Side-chain swaps in an antibody Fv against a ubiquitin-like domain

The target is a eukaryotic ubiquitin-like domain-containing protein: EVEYLNIRTVTQHGSEIFFKLKITTPFQKLMHAYCSRQGVSLSAVRFIFDGTDINETQTPAQLDMEDGDVIHVEVRQ

The starting Fv, with VH and VL each numbered sequentially: VH: QVQLVQSGAEVKKPGASVKVSCKAFGYGSTLRTIHWVRQAPGQGLEWVGWIAGNHGYANYAQKFQGRVTMTRDTSISTAYMELSRLRSDDTAVYYCARLNISIMALGIWGQGTMVTVSS VL: DIQMTQSPSSVSASVGDRVTIACRASESIRSWLNWYQQRPGKAPQLLIYAASKLHSGVPSRFSGSGSGTDFTLTINSLQPEDFATYYCQQNYGQPYTFGGGTKLEIK

A model of the two together, with the target as the first chain:
Amino acid sequence: EVEYLNIRTVTQHGSEIFFKLKITTPFQKLMHAYCSRQGVSLSAVRFIFDGTDINETQTPAQLDMEDGDVIHVEVRQ
Amino acid sequence: QVQLVQSGAEVKKPGASVKVSCKAFGYGSTLRTIHWVRQAPGQGLEWVGWIAGNHGYANYAQKFQGRVTMTRDTSISTAYMELSRLRSDDTAVYYCARLNISIMALGIWGQGTMVTVSS
Amino acid sequence: DIQMTQSPSSVSASVGDRVTIACRASESIRSWLNWYQQRPGKAPQLLIYAASKLHSGVPSRFSGSGSGTDFTLTINSLQPEDFATYYCQQNYGQPYTFGGGTKLEIK
């Protein structure tokens, strides 16, 4: 079952980057892609879904996410 | 106000299969992600796996891979866990629990289903 | 797999006592640690999430602390209803392993 979701990453300043991700793919892929594109280290940002942190080992399926769901990205500190 | 209600106790012989149901009731009673956890008599908690309510995708602990199947029926807000080729050490209470993604923890638990495997 | 080791396996205490229960992960789980309480004959119930945050409705006499590999659950001024078994669970990565449990008994 290979379902893809379009996931929106939204920064504190309202910037958006979209990622298309298989529901079974760990967020590590999205997080690394985000950090590479934005020129930041993974340790410098938090990824937040539904008001709480997510980690690199979790998957969209595990969180039962839907197409168009939002991950907020915040700079630490 | 969400409750998880599980099917009743089962007694099975070695080699048989059992299918336990877990139905969500109440306002906001969609399944979301349901985890299954078991507890042998006098023992601790052991994680079996989870199923995503909307997608139907499931993931199992390696120990159960090949013997467990998790499914759901969204039309009746019910998740299922089927364990095959039962052996005596599968005797346990089987719990379903719903993941609360806002806190990343199992916030709502079913009452448990006792499965006894004996000859 | 990340192993979770709880200590002690059991403890006897009196109402009013302060009890501390330890949980150690075999590798860093940062703060991805939950605590559950299980009263005899009942399903587990969530007490603490994210190592230190109290779940809604949990009395303030419960607290959690730690990060990385070493975590503690503390119960201040034990009440009769606190005599139960306590489990930690890491939710950093699958499989989501539990500690072996700590049974808190009336002295």

All structures and binding effects described here are predicted by computation, and none has been measured.

If VH M104->L goes ahead, the parent sequence is predicted to remain the better binder. In CDR-H3, the methionine lies against target T52 and L63, whereas leucine reaches only T52. VL W32 also loses its contact with target Q58, and VL R30 comes near the like-charged target R76. Leucine is hydrophobic too, but its shorter, branched side chain seems unable to cover the same surface.

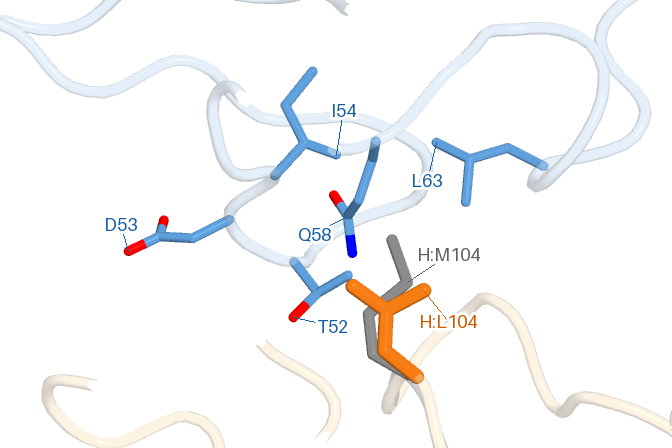
VH M104->L near target T52, Q58 and L63, with the old side chain in gray, the new one in orange and target residues in blue. Only one of the repeated predictions is pictured each time, with dashes for its possible hydrogen bonds; the text follows the consensus of the predictions, so the two can differ.

For the binder carrying VH I101->K, the predicted association is on par with the parent sequence, which is kept. This CDR-H3 isoleucine touches target F49, D50 and L63. Lysine still rests on F49 and hydrogen-bonds to the L63 backbone. VH S102 loses its hydrogen bond to target D50, while VH T33 and VH N54 gain bonds to target D64, so the gains and losses plausibly cancel.

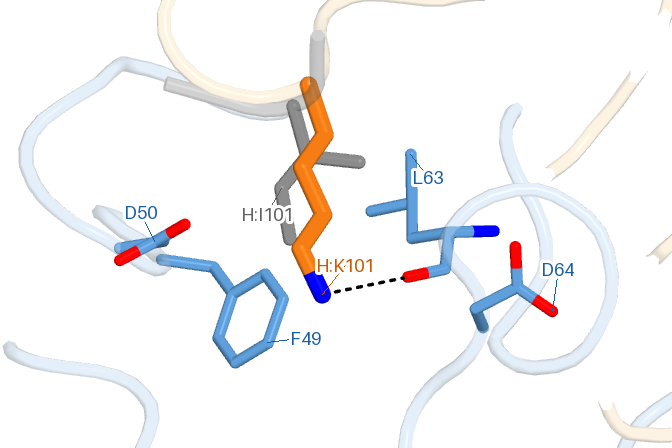
VH I101->K among target F49, D50, L63 and D64.

The VL N91->S variant brings a large loss of predicted affinity. The asparagine, in CDR-L3, only grazes target N55, yet with serine the complex cannot be modelled reliably. The contacts do not explain this, although the asparagine may help hold its loop in shape.

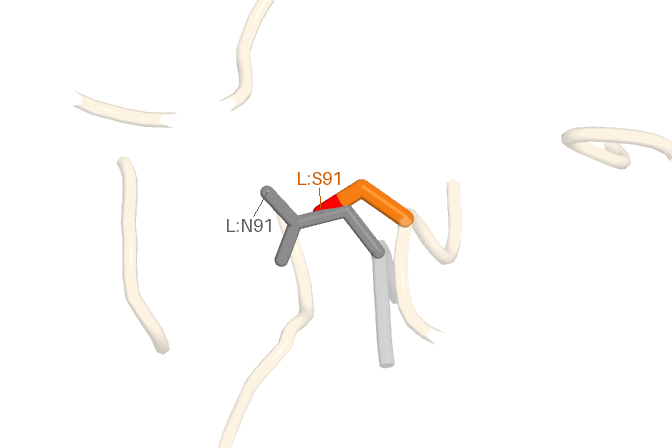
VL N91->S, with no target residue near enough to be drawn.

The VH R32->E variant is predicted to engage the target far less strongly than the parent sequence does. This CDR-H1 arginine sits at the fringe of the interface, just brushing target L63 and D64. The variant has no dependable bound structure, so any reason is tentative, but replacing a positive charge with a negative one beside an aspartate is likely to be costly.

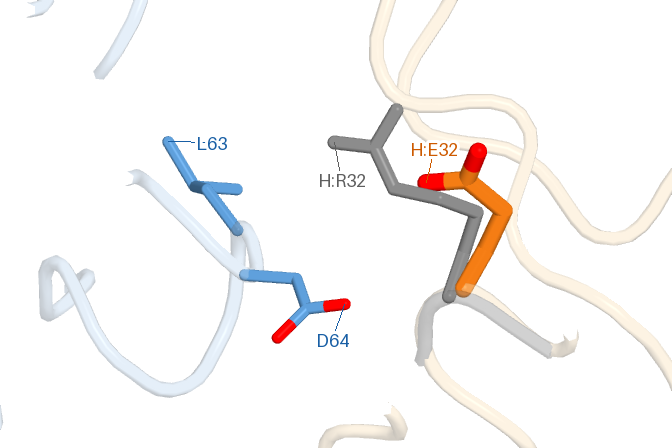
VH R32->E, laid onto the pose of the parent sequence, beside target L63 and D64.

Put simply, combining VH R32->E with VL G93->R is expected to make the binder stick far less tightly. Here the modelled glutamate lies close to target D64, which supports the idea of charge repulsion. The new CDR-L3 arginine leans on target T57, which glycine scarcely reaches, and VH Y57 picks up target I23. The VL swap does not rescue the glutamate, and its effect alone is unknown.

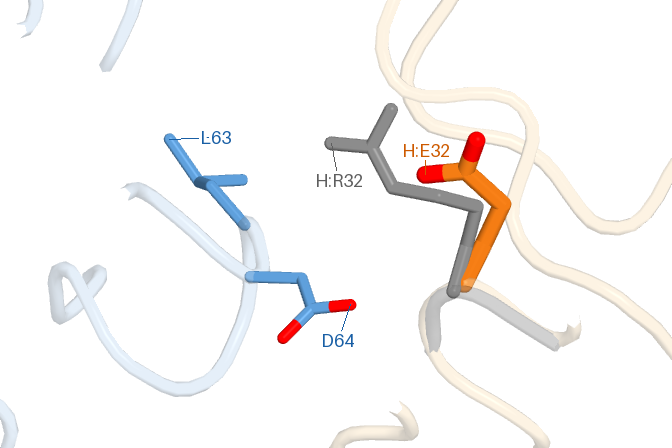
VH R32->E in the double variant, with target L63 and D64.

If VH N54->H is made, the parent sequence is predicted to be matched as a binder. The CDR-H2 asparagine hydrogen-bonds to target D64 and E66. Histidine keeps the bond from its own backbone to D64, but its ring simply rests against the two acids. New hydrogen bonds from VH T33 to target D64 may make up the difference. The swap is not carried forward.

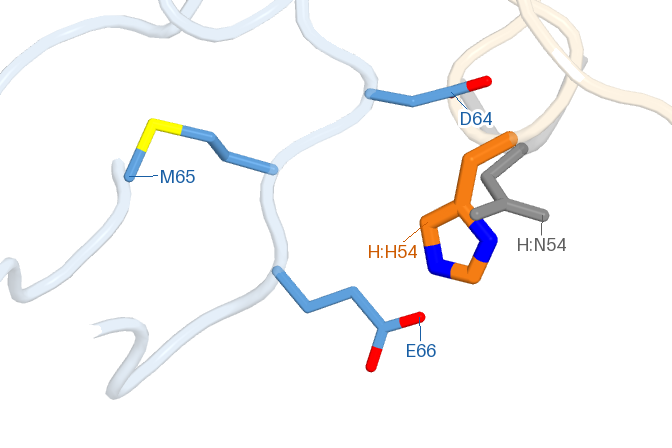
VH N54->H beside target D64, M65 and E66.

With VH W50->Y, the computed association is disfavored relative to the parent sequence. The CDR-H2 tryptophan spans target A61 and Q62, while tyrosine covers only Q62. Aromatic character alone appears insufficient here, and the breadth of the fused rings probably matters.

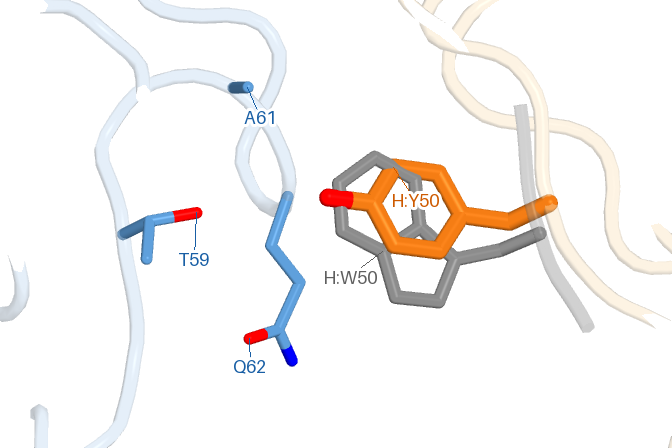
VH W50->Y with target T59, A61 and Q62.

The VH I101->M variant gives a loss of predicted affinity. Of the isoleucine's target neighbors, methionine retains L63 but lets go of F49 and D50, and the bond from VH S102 to target D50 disappears. Lysine loses that same bond at no net cost, so the likelier distinction is that lysine keeps hold of target F49 and adds a hydrogen bond of its own.

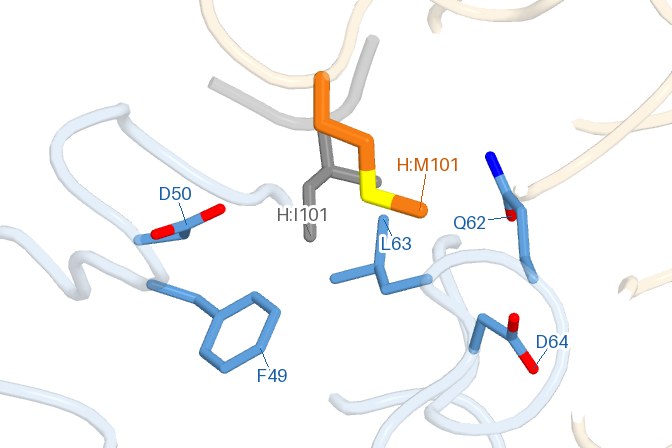
VH I101->M among target F49, D50, L63 and D64.

The VH T33->V variant is predicted to engage the target more strongly than the parent sequence does. In CDR-H1, the threonine hydrogen-bonds to the backbone of target Q62. Valine, similar in shape but with a methyl in place of the hydroxyl, gives up that bond and settles against target L63 and D64. Around it, VH A52 meets target D64, the VH H55 backbone bonds to the same residue, and VL Q94 bonds to target Q62, although VH I101 leaves target D50. A close nonpolar fit seems worth more here than the original hydrogen bond. This variant becomes the parent sequence.

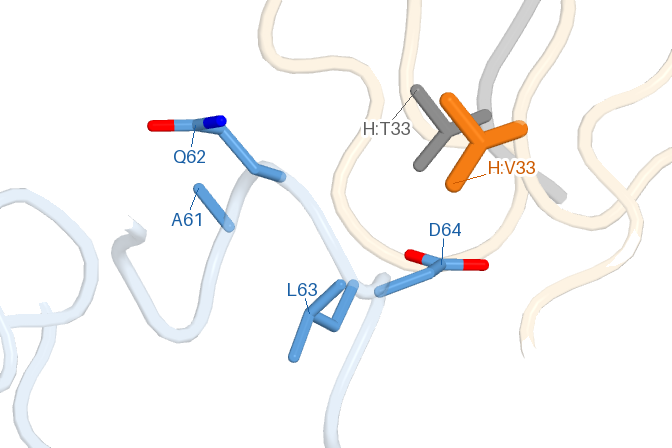
VH T33->V beside target A61, Q62, L63 and D64.

In short, VH M104->Y is expected to leave the binder sticking about as tightly as before, and methionine stays. Tyrosine exchanges target T52 for Q58 while keeping L63. Compare leucine, which keeps T52, loses L63 and fares worse: together they suggest that target L63 is the more important partner for this position.

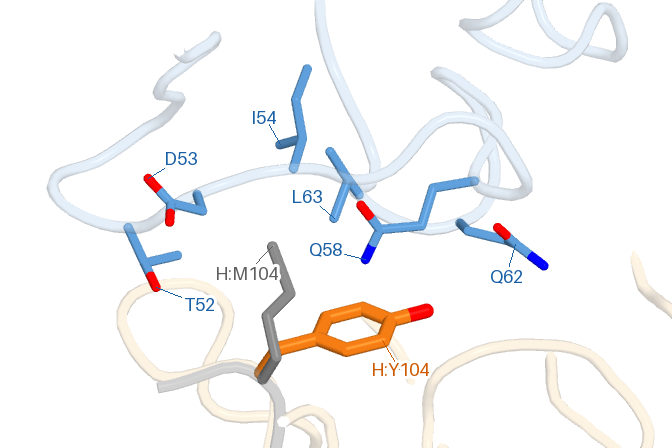
VH M104->Y with target T52, Q58, Q62 and L63.

If VL Y92->D goes ahead, the parent sequence is predicted to be by far the better binder. This CDR-L3 tyrosine lies along target N55, E56 and T57, hydrogen-bonding to E56 through its side chain and to the others through its backbone. Aspartate still bonds to N55 and T57, but the packing is gone, and several VH contacts fall away as well. Losing the ring probably accounts for much of the drop, and a negative charge near target E56 may add to it.

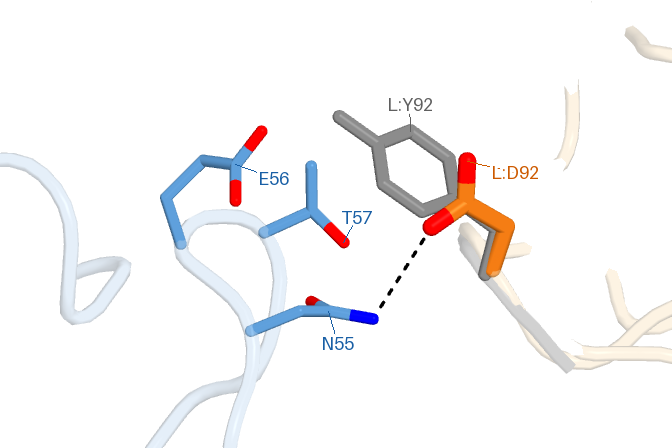
VL Y92->D against target N55, E56 and T57.

For the binder carrying both VH R32->K and VH N54->R, the predicted association is favored over the parent sequence. The lysine remains at the margin of target D64 and preserves the positive charge there. The new arginine forms salt bridges with target D64 and E66, where asparagine offers neutral hydrogen bonds, though VH A52 and VH H55 lose their contacts with target D64. The salt bridges are an attractive explanation, but this variant cannot separate the two swaps. Both enter the parent sequence.

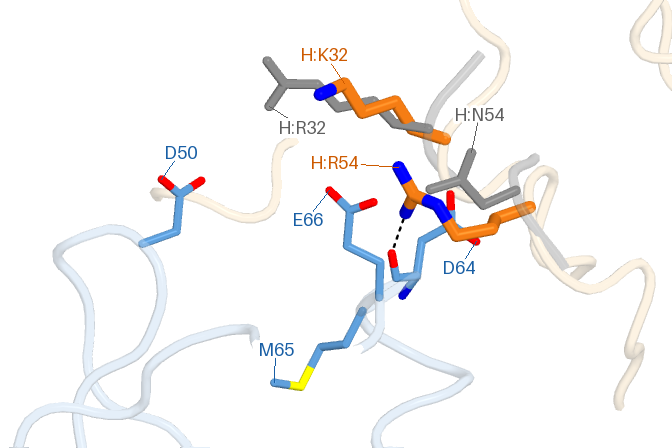
VH R32->K and VH N54->R with target D50, D64, M65 and E66.

The VH H55->Y variant yields a gain in predicted affinity. The CDR-H2 histidine touches target I23 and hydrogen-bonds to target E3 and the M65 backbone. Tyrosine drops the E3 bond, keeps the other interactions and extends onto target A61. Its neighbors adjust: VH A52 also meets target A61, and VH V33 shifts from target L63 to Q62. Hydrogen bonds from the VH R54 backbone to target D64 and from VL Q94 to target Q62 are lost, so fuller packing again seems to outweigh polar contacts. The tyrosine joins the parent sequence.

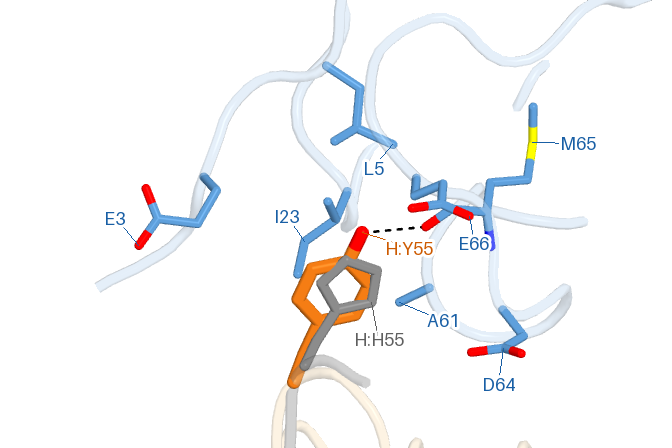
VH H55->Y among target E3, I23, A61 and M65.

The VH K32->N variant is modelled as engaging the target less strongly than the parent sequence does. Neither side chain makes more than glancing contact with target D64. However, VH R54 loses its salt bridge to that residue, and VH V33 and VH A52 come away from target Q62 and A61. Taken with the glutamate variants, this suggests that a positive charge helps here, since electrostatic attraction does not require close contact.

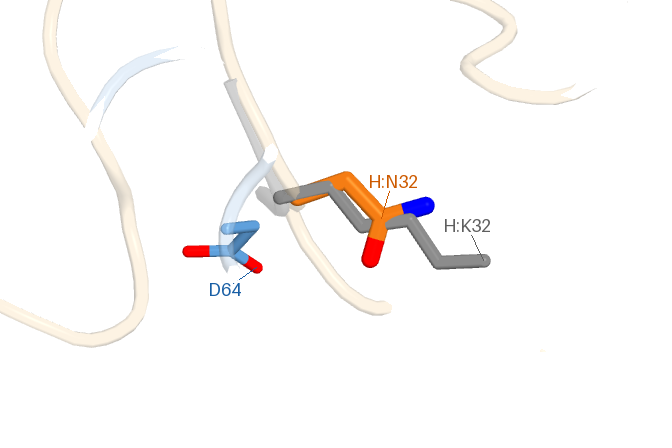
VH K32->N near target D64.

Put simply, VL W32->Y is predicted to make the binder stick much less tightly. The CDR-L1 tryptophan covers target D53, I54, N55 and Q58, of which tyrosine retains only N55. VH V33 and VH M104 also lose touch with target Q62 and T52, respectively. As at VH W50, the smaller ring appears unable to replace a broad indole surface.

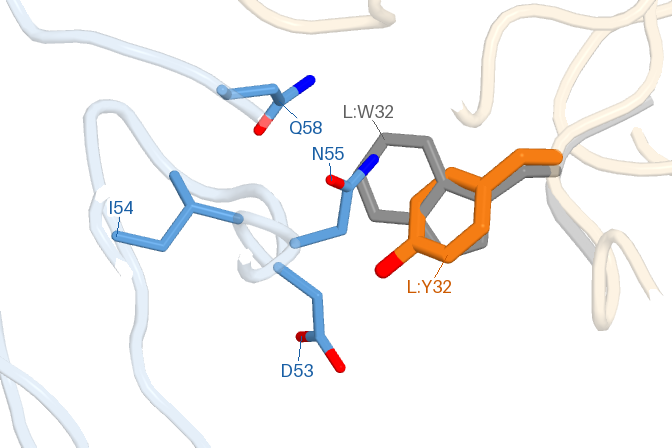
VL W32->Y against target D53, I54, N55 and Q58.

If VH R54->S is made, the parent sequence is expected to remain much the stronger binder. Serine hydrogen-bonds to target D64, but it is uncharged and does not reach E66, so the salt bridges vanish. Packing around target A61 and Q62 is lost too. This single swap supports the inference that a long, positive side chain suits the pair of acids.

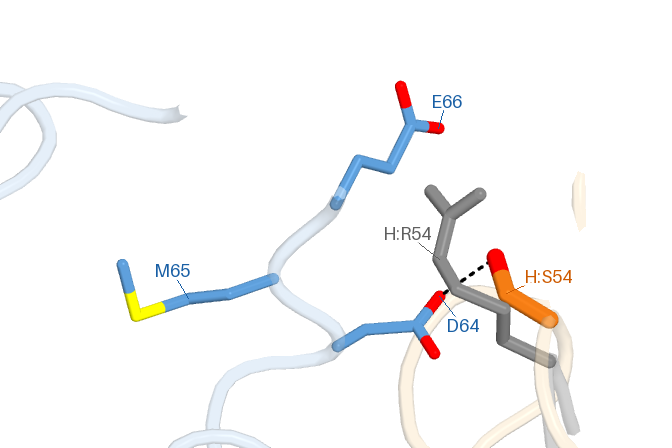
VH R54->S beside target D64, M65 and E66.

For the binder carrying VH Y55->R, the computed association is disfavored relative to the parent sequence. Arginine keeps the contact with target I23 and the bond to the M65 backbone, and even adds a salt bridge with target E3. Yet both it and VH A52 are now out of contact with target A61. Histidine and arginine each reach E3 and each fare worse than tyrosine, which suggests that covering A61 is the better use of this position.

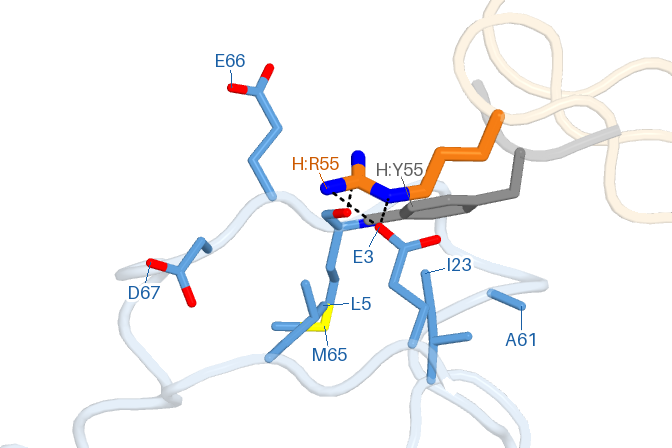
VH Y55->R among target E3, I23, A61 and M65.

The best design overall carries VH R32->K, VH T33->V, VH N54->R and VH H55->Y, with VL unchanged. Its interface is modelled with confidence, and it is predicted to bind far better than the starting Fv.

Its sequence is: VH: QVQLVQSGAEVKKPGASVKVSCKAFGYGSTLKVIHWVRQAPGQGLEWVGWIAGRYGYANYAQKFQGRVTMTRDTSISTAYMELSRLRSDDTAVYYCARLNISIMALGIWGQGTMVTVSS VL: DIQMTQSPSSVSASVGDRVTIACRASESIRSWLNWYQQRPGKAPQLLIYAASKLHSGVPSRFSGSGSGTDFTLTINSLQPEDFATYYCQQNYGQPYTFGGGTKLEIK

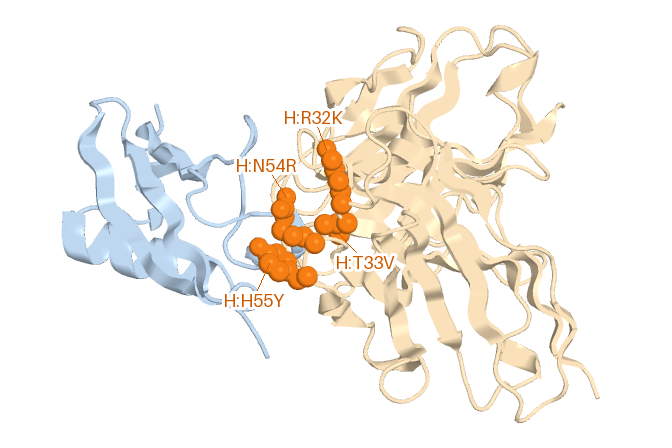
The whole final complex, with the target in pale blue, the binder in pale orange and the side chains that differ from the start as orange spheres.

Against this target, the predictions favor positive charge facing the acidic D64 and E66: an arginine at VH 54 to bridge them and a basic residue nearby at VH 32. Along target A61 to D64 they favor close packing, with valine at VH 33, tryptophan at VH 50 and tyrosine at VH 55, which also covers target I23. CDR-H3 allows some latitude, apparently as long as VH 101 reaches target F49, as isoleucine and lysine do, and VH 104 reaches target L63, as methionine and tyrosine do. The target stretch from D53 to Q58 is best served by the large aromatics VL W32 and VL Y92.

The predictions argue against an acid at VH 32 or VL 92, a short neutral serine at VH 54, shrinking either interface tryptophan, and trading the packing of VH Y55 for a salt bridge. They also favor keeping VL N91, even though it makes almost no direct contact with the target.